The target here is a sigma-70 region 2 domain-containing protein, from the part of bacterial sigma factors best known for recognizing the −10 element of promoters. The chain used is possibly one domain of a longer protein.

Target sequence: MPIMELISFARSGDQEAFTSLMRSHEGGIQSFCRRFTKKPDDAEDLVLETFVEAYLKLNQLRNSEAIAHWLRSIARNLCRSWYRKQRMGSPSFSSDP

The binder is a nanobody, a single antibody domain of 121 residues that reaches its target mainly through three loops, CDR1, CDR2 and CDR3. Residues are numbered straight along each chain as shown, not by an antibody scheme.

Starting binder sequence: QVQLVESGGGLVQAGGSLRLSCAASGYISLAAVIGWFRQAPGKEREGVAAMFLILGRILYADSVKGRFTISRDKGKNTVYLQMDSLKPEDTATYYCAAGRFRRGRSDWNQWGQGTQVTVSS

Modelled complex:
Amino acid sequence: MPIMELISFARSGDQEAFTSLMRSHEGGIQSFCRRFTKKPDDAEDLVLETFVEAYLKLNQLRNSEAIAHWLRSIARNLCRSWYRKQRMGSPSFSSDP
Amino acid sequence: QVQLVESGGGLVQAGGSLRLSCAASGYISLAAVIGWFRQAPGKEREGVAAMFLILGRILYADSVKGRFTISRDKGKNTVYLQMDSLKPEDTATYYCAAGRFRRGRSDWNQWGQGTQVTVSS
């Protein structure tokens, strides 16, 4: 399926289209996040956060040809925020703070 | 907003198996995390398993790793908990919950009514 059709379907709420789109970018985002973290689990959390943010903000993507750069900018912001929080601790699986 | 309904609980002998189902009514965002929690009488509620819908990543509590398996039927809007090699200490009310993963945390704000699992010796 052409990437332009995947983005169009994802914007209309098609969850399979969004998942397919994100899987094609997952490796690049994972490599980027690994440069900020030392533990694989922390990088996996940041990848999840990146794609959650991308899902919630997909309608803000103006140029679908820029999706890879846009995803990396989201990941960069989350990785920088994670680095600041690292000195304070941040669990990923808890119902209670 | 979704409503969550658990089913599949019951009585089982130690070493046995049960499969819990969590049927969701309504739309579930890919930003969601769906999970199973349990609470035994006199104990705090604890997380058992979770699935992050965005990429299908799965977490388990250490006490259930290798024995329990969370899975999802995409077409039926249903999440399952396959519980194998059950022990008496698994006896609890099991709850399905939905939340969102943000800032390294899951905010569990939607809960089912619970289903009882009793494991006899």

No affinity has been measured for any design below: the structures and the binding outcomes alike are computed predictions.

In the modelled complex, the binder sits on a helical face of the target. Its CDR2 supplies much of the greasy contact: I54 lies among the target's F18, L48, F51, V52 and Y55, L55 reaches the target's E26 and F51, F52 meets L48, and L59 meets F93. From CDR1, L30 rests on the target's Q15, F18 and Y55, Y27 hydrogen-bonds to Y55, and the backbone of I28 hydrogen-bonds to Q15. From CDR3, F101 covers the target's L48 and E49, while the backbones of R103 and G104 hydrogen-bond to E49. R103 also places its positive charge near the target's K85. In the framework, K74 forms a salt bridge with the target's E16. Each replacement below is tried on the template, meaning the best design so far.

The first design carries L59W. L59 sits in CDR2, where its side chain packs against the target's F93. The replacement keeps a nonpolar residue but makes it much larger and aromatic. The binder bearing L59W is predicted to engage the target more tightly than the template does. W59 still packs on the target's F93, so the partner is unchanged; the likely gain is the broader aromatic surface laid against another aromatic ring. L59W is carried forward.

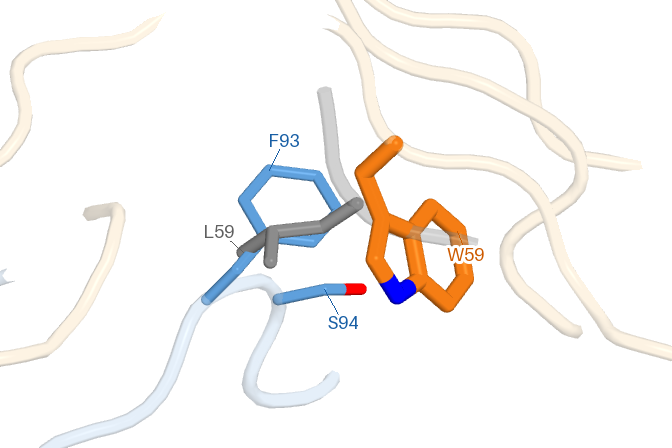
Close-up of L59W, with the old side chain in gray, the new one in orange and the target's F93 and S94 in blue. In every panel, a dashed line is a polar contact in that particular model; the discussion ignores those that don't recur across predictions.

Next comes G104A + R105K, two neighboring replacements in CDR3. In the template, the backbone of G104 hydrogen-bonds with the backbone of the target's S92, and R105 only grazes the target's S92 and S95. One replacement adds a methyl group; the other keeps the positive charge on a different side chain. The binder with G104A + R105K should, by prediction, bind the target about as avidly as the template. A104 and K105 both end up lightly touching the target's F93, the hydrogen bond to S92 is gone, and the binder's F52 no longer packs on F93. Perhaps these contacts were worth little to begin with, since losing them costs nothing visible. The template stays as it was.

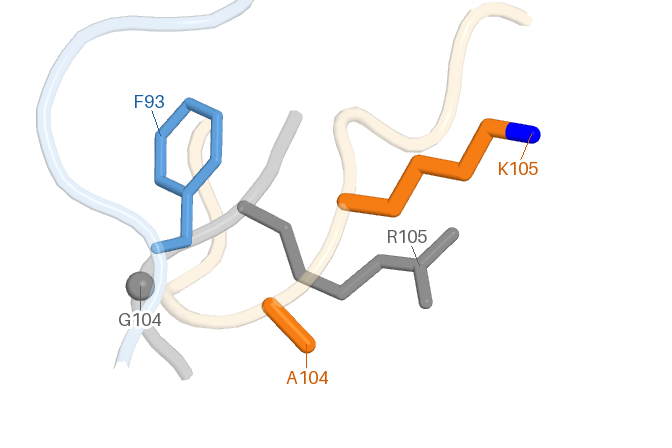
Close-up of G104A + R105K, with the old binder laid onto the new pose and the target's F93 drawn.

F101S + S106K also falls in CDR3. F101 packs on the target's D45, L48 and E49, while S106 lightly touches F93. The first replacement swaps a large aromatic side chain for a small polar one, and the second introduces a positive charge. F101S + S106K, applied to this binder, yields a predicted binder of the target roughly equivalent to the template. S101 keeps only a light touch on the target's E49, and K106 has no lasting contact. The whole pose shifts: the binder's L55 gains the target's L48 but gives up E26, F52 leaves F93, and the backbone bond from I28 to Q15 disappears. The contacts don't explain why so much loss leaves the prediction level. The template is kept.

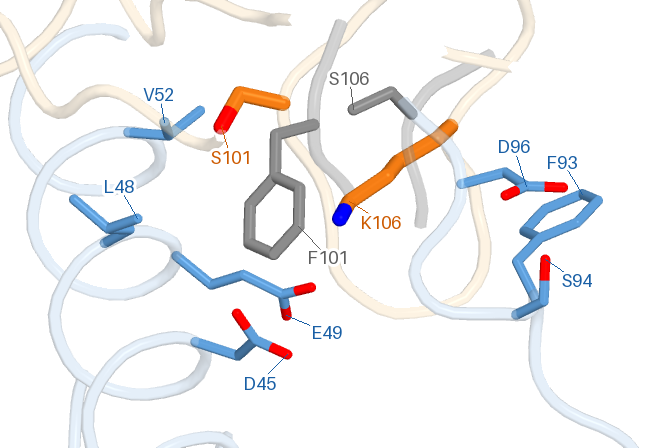
Close-up of F101S + S106K, with the target's D45, L48, E49, V52, F93, S94 and D96 drawn.

The next design pairs L30F in CDR1 with L55D in CDR2. L30 packs on the target's Q15, F18 and Y55. L55 packs on the target's M22, R23, E26 and F51, and its backbone hydrogen-bonds to R23. One replacement trades a greasy side chain for an aromatic one; the other puts a negative charge within reach of both a positive and a negative target residue. L30F + L55D and predicted binding to the target: the direction is steeply downward. F30 keeps all three of its predecessor's partners, but D55 is left grazing the target's L48, and the backbone bond from I28 to Q15 is lost. R100 picks up L56 in passing. A charged side chain is probably a poor substitute for a greasy one here, though the pair doesn't settle how the blame divides. Neither replacement is kept.

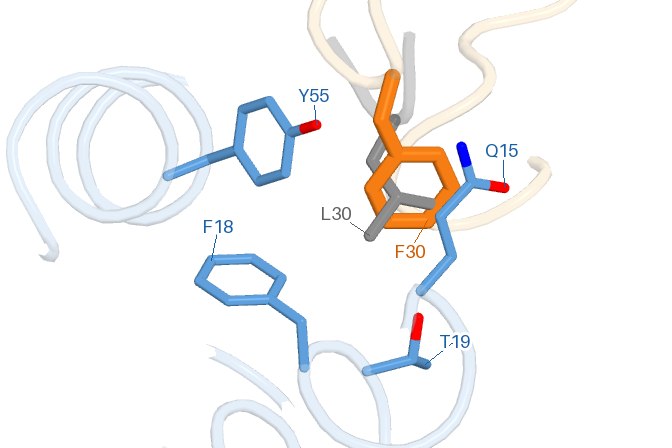
Close-up of L30F from the design L30F + L55D, with the target's Q15, F18, T19 and Y55 drawn.

R105Y returns to CDR3, this time alone. R105 lightly touches the target's S92 and S95, and the replacement exchanges its charge for an aromatic ring with a hydroxyl. By prediction, R105Y renders the binder neither clearly more nor clearly less potent at binding the target. Y105 makes no steady contact with the target. The original arginine was already at the margin, which likely explains why its removal matters so little. The template is unchanged.

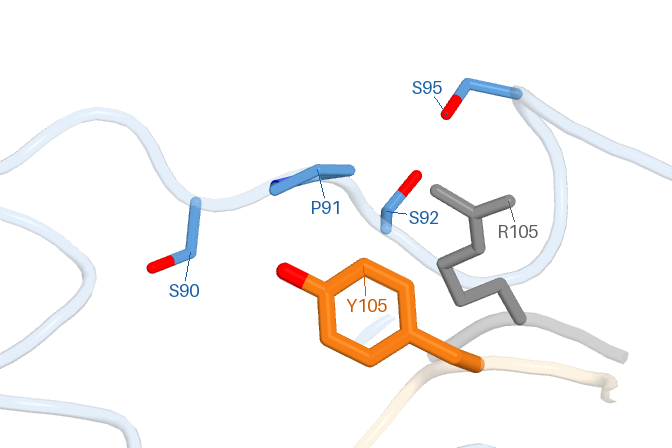
Close-up of R105Y, with the target's S90, P91, S92 and S95 drawn.

L55Y tests CDR2 position 55 by itself. L55 has the target's M22, R23, E26 and F51 around it and a backbone hydrogen bond to R23. Tyrosine is larger and offers a hydroxyl that could find a polar partner. The binder bearing L55Y is predicted to engage the target less tightly than the template does. Y55 does hydrogen-bond to the target's E26 and still packs on E26 and F51, and the binder's W59 gains contact with D96. However, the packing on M22 and R23 and the backbone bond to R23 are lost. The larger, more polar side chain probably fits this greasy spot less well, and the new hydrogen bond doesn't make up for it. L55 stays.

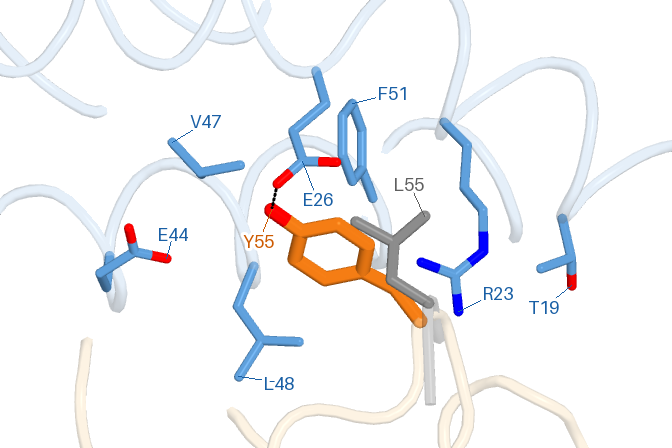
Close-up of L55Y, with the target's T19, R23, E26, E44, V47, L48 and F51 drawn.

S29F + R105T joins a CDR1 replacement to one in CDR3. S29 grazes the target's Q15 and Y55, and R105 grazes S92 and S95. The first site gains a large aromatic ring; the second loses its charge and most of its length. The binder with S29F + R105T should, by prediction, bind the target far less avidly than the template. F29 still only grazes Q15 and Y55, while T105 now packs on the target's S92. Elsewhere, the binder's Y27 loses its hydrogen bond to Y55, F52 leaves F93, and L55 leaves E26. The bulk of F29 may disturb its neighbors, a suspicion supported by the harmless loss of R105 in R105Y, but S29F is never tried alone. The template stands.

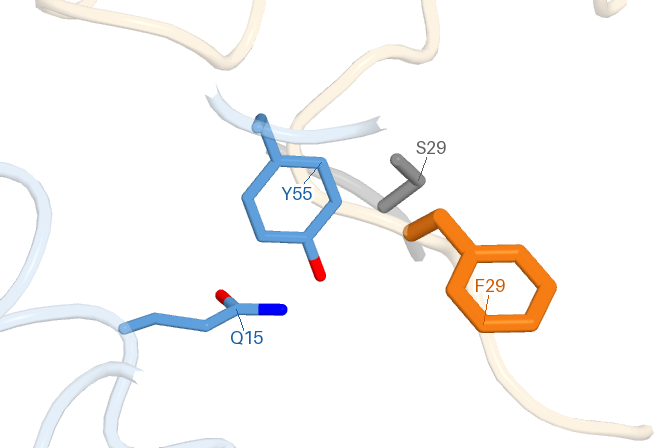
Close-up of S29F from the design S29F + R105T, with the target's Q15 and Y55 drawn.

I54N replaces a greasy CDR2 side chain with a polar one of similar size. I54 packs on the target's F18, L48, F51 and V52. I54N, applied to this binder, yields a much looser predicted binder of the target. The model no longer settles on a trustworthy placement, so no new contacts can be read. The likeliest reason is polarity: asparagine's amide has little to gain among such nonpolar neighbors. I54 is retained.

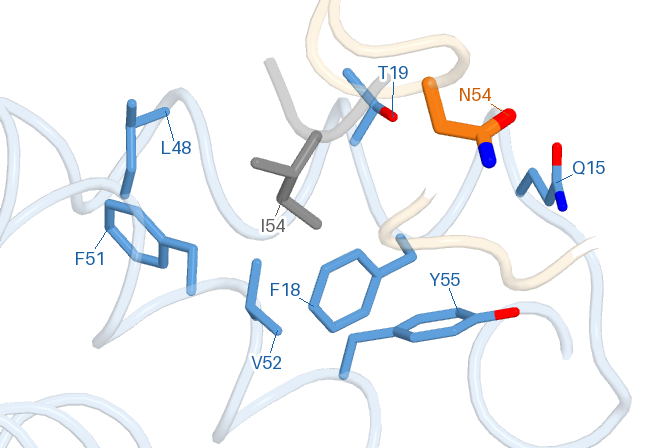
Close-up of I54N, with the variant laid onto the earlier design's pose and the target's Q15, F18, T19, L48, F51, V52 and Y55 drawn.

L30F comes back, now with R102Q in CDR3. L30 packs on the target's Q15, F18 and Y55 as before, and R102 lightly touches E49. The second replacement removes a positive charge beside that acidic residue. L30F + R102Q and predicted binding to the target: the direction is downward. F30 again keeps Q15, F18 and Y55, and Q102 still grazes E49. The losses lie elsewhere: the hydrogen bond from Y27 to Y55, the backbone bond from I28 to Q15, and the contact of L55 with E26. A bulkier ring at 30 may crowd its CDR1 neighbors, but losing the charge at 102 could also contribute. Neither replacement is adopted.

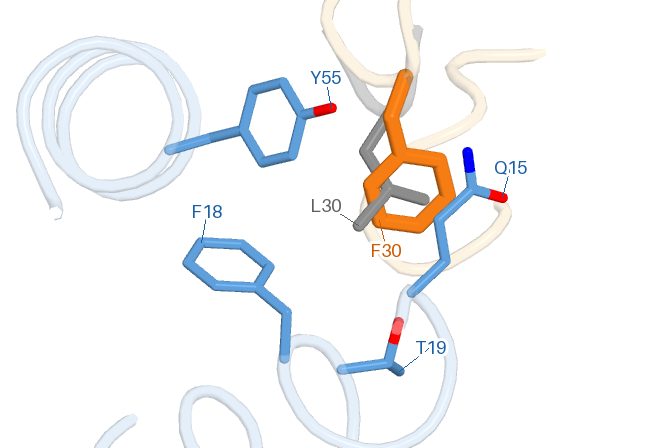
Close-up of L30F from the design L30F + R102Q, with the target's Q15, F18, T19 and Y55 drawn.

L55I + S106V makes two modest changes. L55 packs on the target's M22, R23, E26 and F51 and bonds to R23 through its backbone; S106 lightly touches F93. The first replacement only moves the branch point of a greasy side chain, and the second turns a small polar residue into a small greasy one. By prediction, L55I + S106V renders the binder more potent at binding the target. I55 keeps the backbone bond to R23 and packs on R23, L48 and F51, while V106 has no steady contact. The backbone of I54 also gains a hydrogen bond to the target's T19. The compact, nonpolar I55 seems to suit this greasy spot, though the pair leaves the credit shared. Both replacements are carried forward.

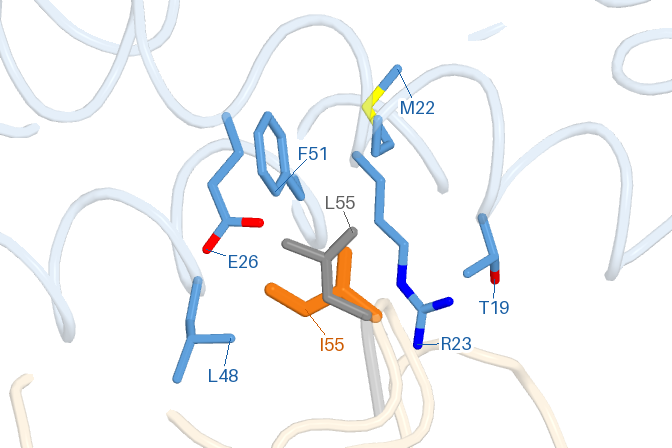
Close-up of L55I from the design L55I + S106V, with the target's T19, M22, R23, E26, L48 and F51 drawn.

On the new template, L30F is paired with I55E. L30 still packs on the target's Q15, F18 and Y55; I55 packs on R23, L48 and F51 and has its backbone bond to R23. Glutamate could in principle pair with the positive R23, but the target's E26 is also nearby. The binder bearing L30F + I55E is predicted to engage the target far less tightly than the template does. Neither new side chain can be placed with confidence. As with L55D, a negative charge probably sits badly in a largely greasy patch, but L30F is again present and may share the cost. The template remains.

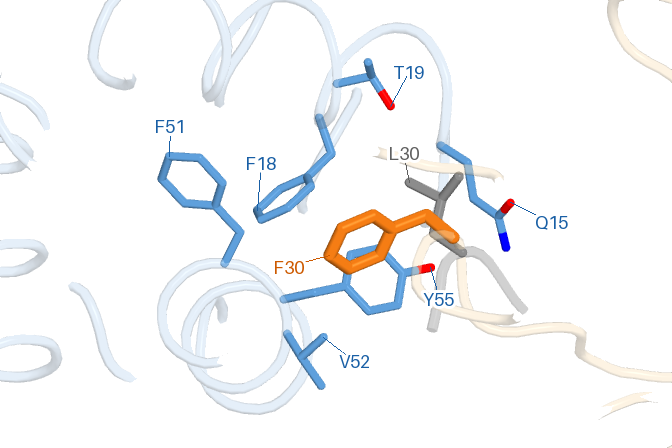
Close-up of L30F from the design L30F + I55E, with the target's Q15, F18, T19, F51, V52 and Y55 drawn.

G56D places a negative charge one position further along CDR2. G56 merely grazes the target's R23. The binder with G56D should, by prediction, bind the target about as avidly as the template. D56 still only grazes R23, so the opposite charges form no salt bridge. Two hydrogen bonds vanish elsewhere, from the side chain of R57 to the backbone of the target's E44 and from R72 to Q15. Why their loss goes unpunished isn't clear from the contacts. G56 is kept.

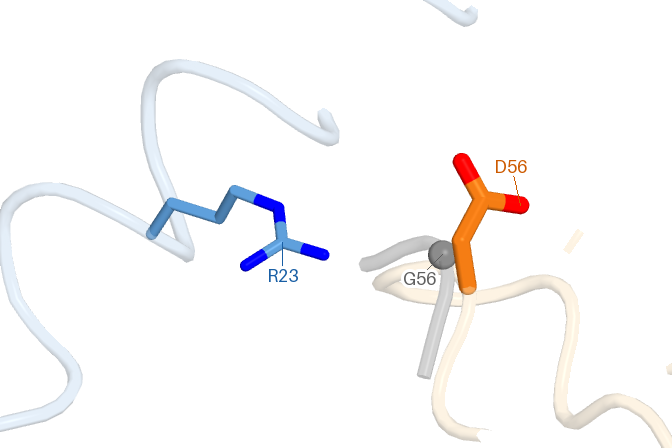
Close-up of G56D, with the target's R23 drawn.

A32G removes a single methyl group from CDR1, at a residue with no steady contact with the target. A32G, applied to this binder, yields a looser predicted binder of the target. G32 makes no steady contact either. The hydrogen bond from R72 to the target's Q15 disappears, but it also disappears with G56D, without a visible penalty. The contacts therefore leave this result unexplained. A32 stays.

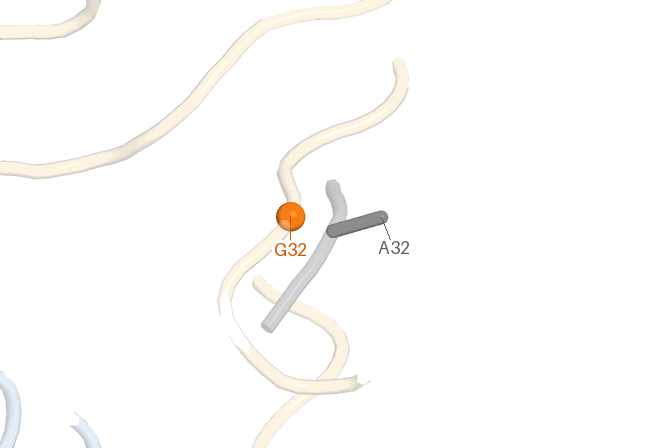
Close-up of A32G, where no target residue is close enough to be drawn.

I54F + R57K changes two CDR2 residues while preserving their broad character, greasy at one and positive at the other. I54 packs on the target's F18, F51, V52 and Y55, with a backbone bond to T19. R57 packs on E44 and L48, and its side chain hydrogen-bonds to the backbone of E44. I54F + R57K and predicted binding to the target: the direction is steeply downward. No dependable placement emerges for either new side chain. The larger ring at 54 may be too big for its surroundings, but the change at 57 can't be excluded as a cause. Both originals are retained.

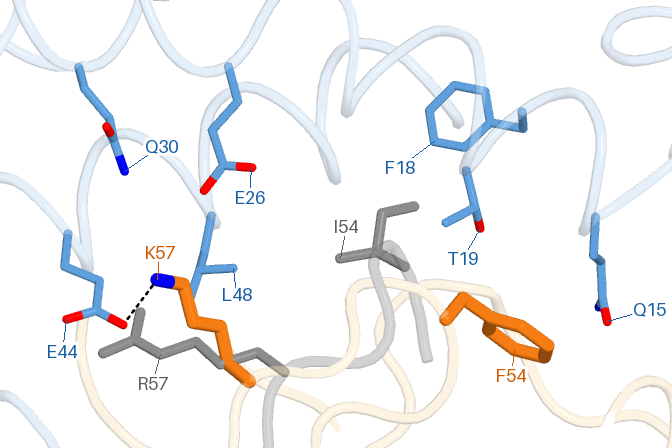
Close-up of I54F + R57K, with the target's Q15, F18, T19, E26, Q30, E44 and L48 drawn.

I54W tests size at position 54 alone. The residue being replaced is the same I54, held among the target's F18, F51, V52 and Y55 and bonded to T19 through its backbone. Tryptophan is nonpolar enough for the company but far larger. By prediction, I54W renders the binder far less potent at binding the target. Once more the model finds no reliable placement. Because tryptophan is largely greasy, size is the likely problem here, just as polarity is for asparagine. I54 stays.

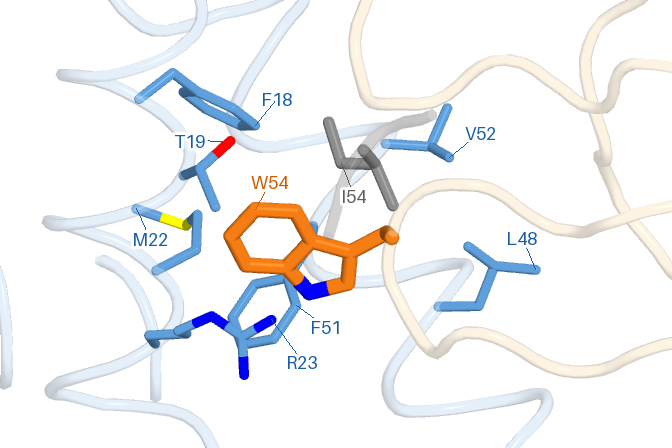
Close-up of I54W, with the target's F18, T19, M22, R23, L48, F51 and V52 drawn.

R103Y + G104R shifts a positive charge one place along CDR3. The backbone of R103 hydrogen-bonds to the target's E49, while its side chain lies near the like-charged K85. G104 just brushes D45 and E49. The binder bearing R103Y + G104R is predicted to engage the target more tightly than the template does. Y103 keeps the backbone bond to E49 without the charge beside K85. R104 forms salt bridges with the target's D42 and D45, packs on D45 and W82, and hydrogen-bonds to E49 through its backbone and to the backbone of S90 through its side chain. The likely reason is charge, now placed beside acids instead of a lysine, though the two replacements aren't separated. Both are carried forward.

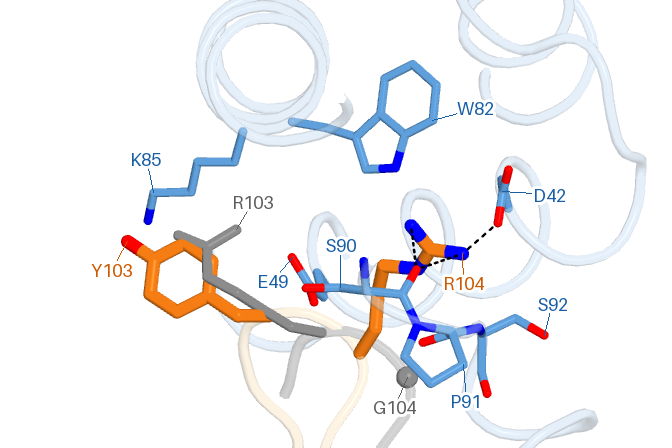
Close-up of R103Y + G104R, with the target's D42, E49, W82, K85, S90, P91 and S92 drawn.

The best design is therefore the starting binder with L59W, L55I, S106V, R103Y and G104R, predicted to bind far better than the start. The model is only moderately confident in its interface.

Best design sequence: QVQLVESGGGLVQAGGSLRLSCAASGYISLAAVIGWFRQAPGKEREGVAAMFLIIGRIWYADSVKGRFTISRDKGKNTVYLQMDSLKPEDTATYYCAAGRFRYRRVDWNQWGQGTQVTVSS

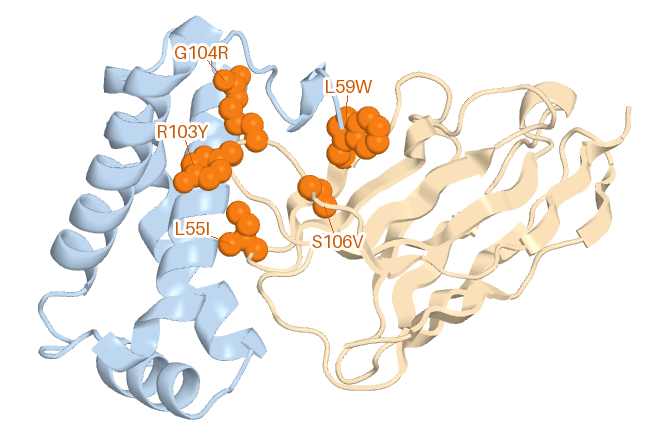
The whole complex of the best design, with the target in pale blue, the binder in pale orange and the side chains that differ from the start shown as orange spheres.

Taken together, the predictions favor a binder with a greasy CDR2 center and a positive charge at the acidic edge. Position 54 wants isoleucine, set among the target's F18, F51, V52 and Y55: asparagine and tryptophan each fail alone, and phenylalanine fails alongside R57K. Position 55 wants a compact greasy side chain near R23, L48 and F51. Leucine serves, isoleucine appears in a better pair, tyrosine is worse, and both acids come with large losses, though always beside L30F. At 59, a broad aromatic against F93 is favored. At 104, arginine facing D42 and D45 looks valuable, but its gain is shared with the removal of R103's charge near K85; alanine there, paired with R105K, changes little.

In CDR1, the predictions favor leaving L30, S29 and A32 alone, although only A32G is tested by itself. Position 105 tolerates change, and F101 may matter less than its contacts suggest, since F101S + S106K holds level. What to avoid is polarity or excess bulk at 54, acid or tyrosine at 55, and a positive charge facing K85, the last being an inference that no single replacement isolates.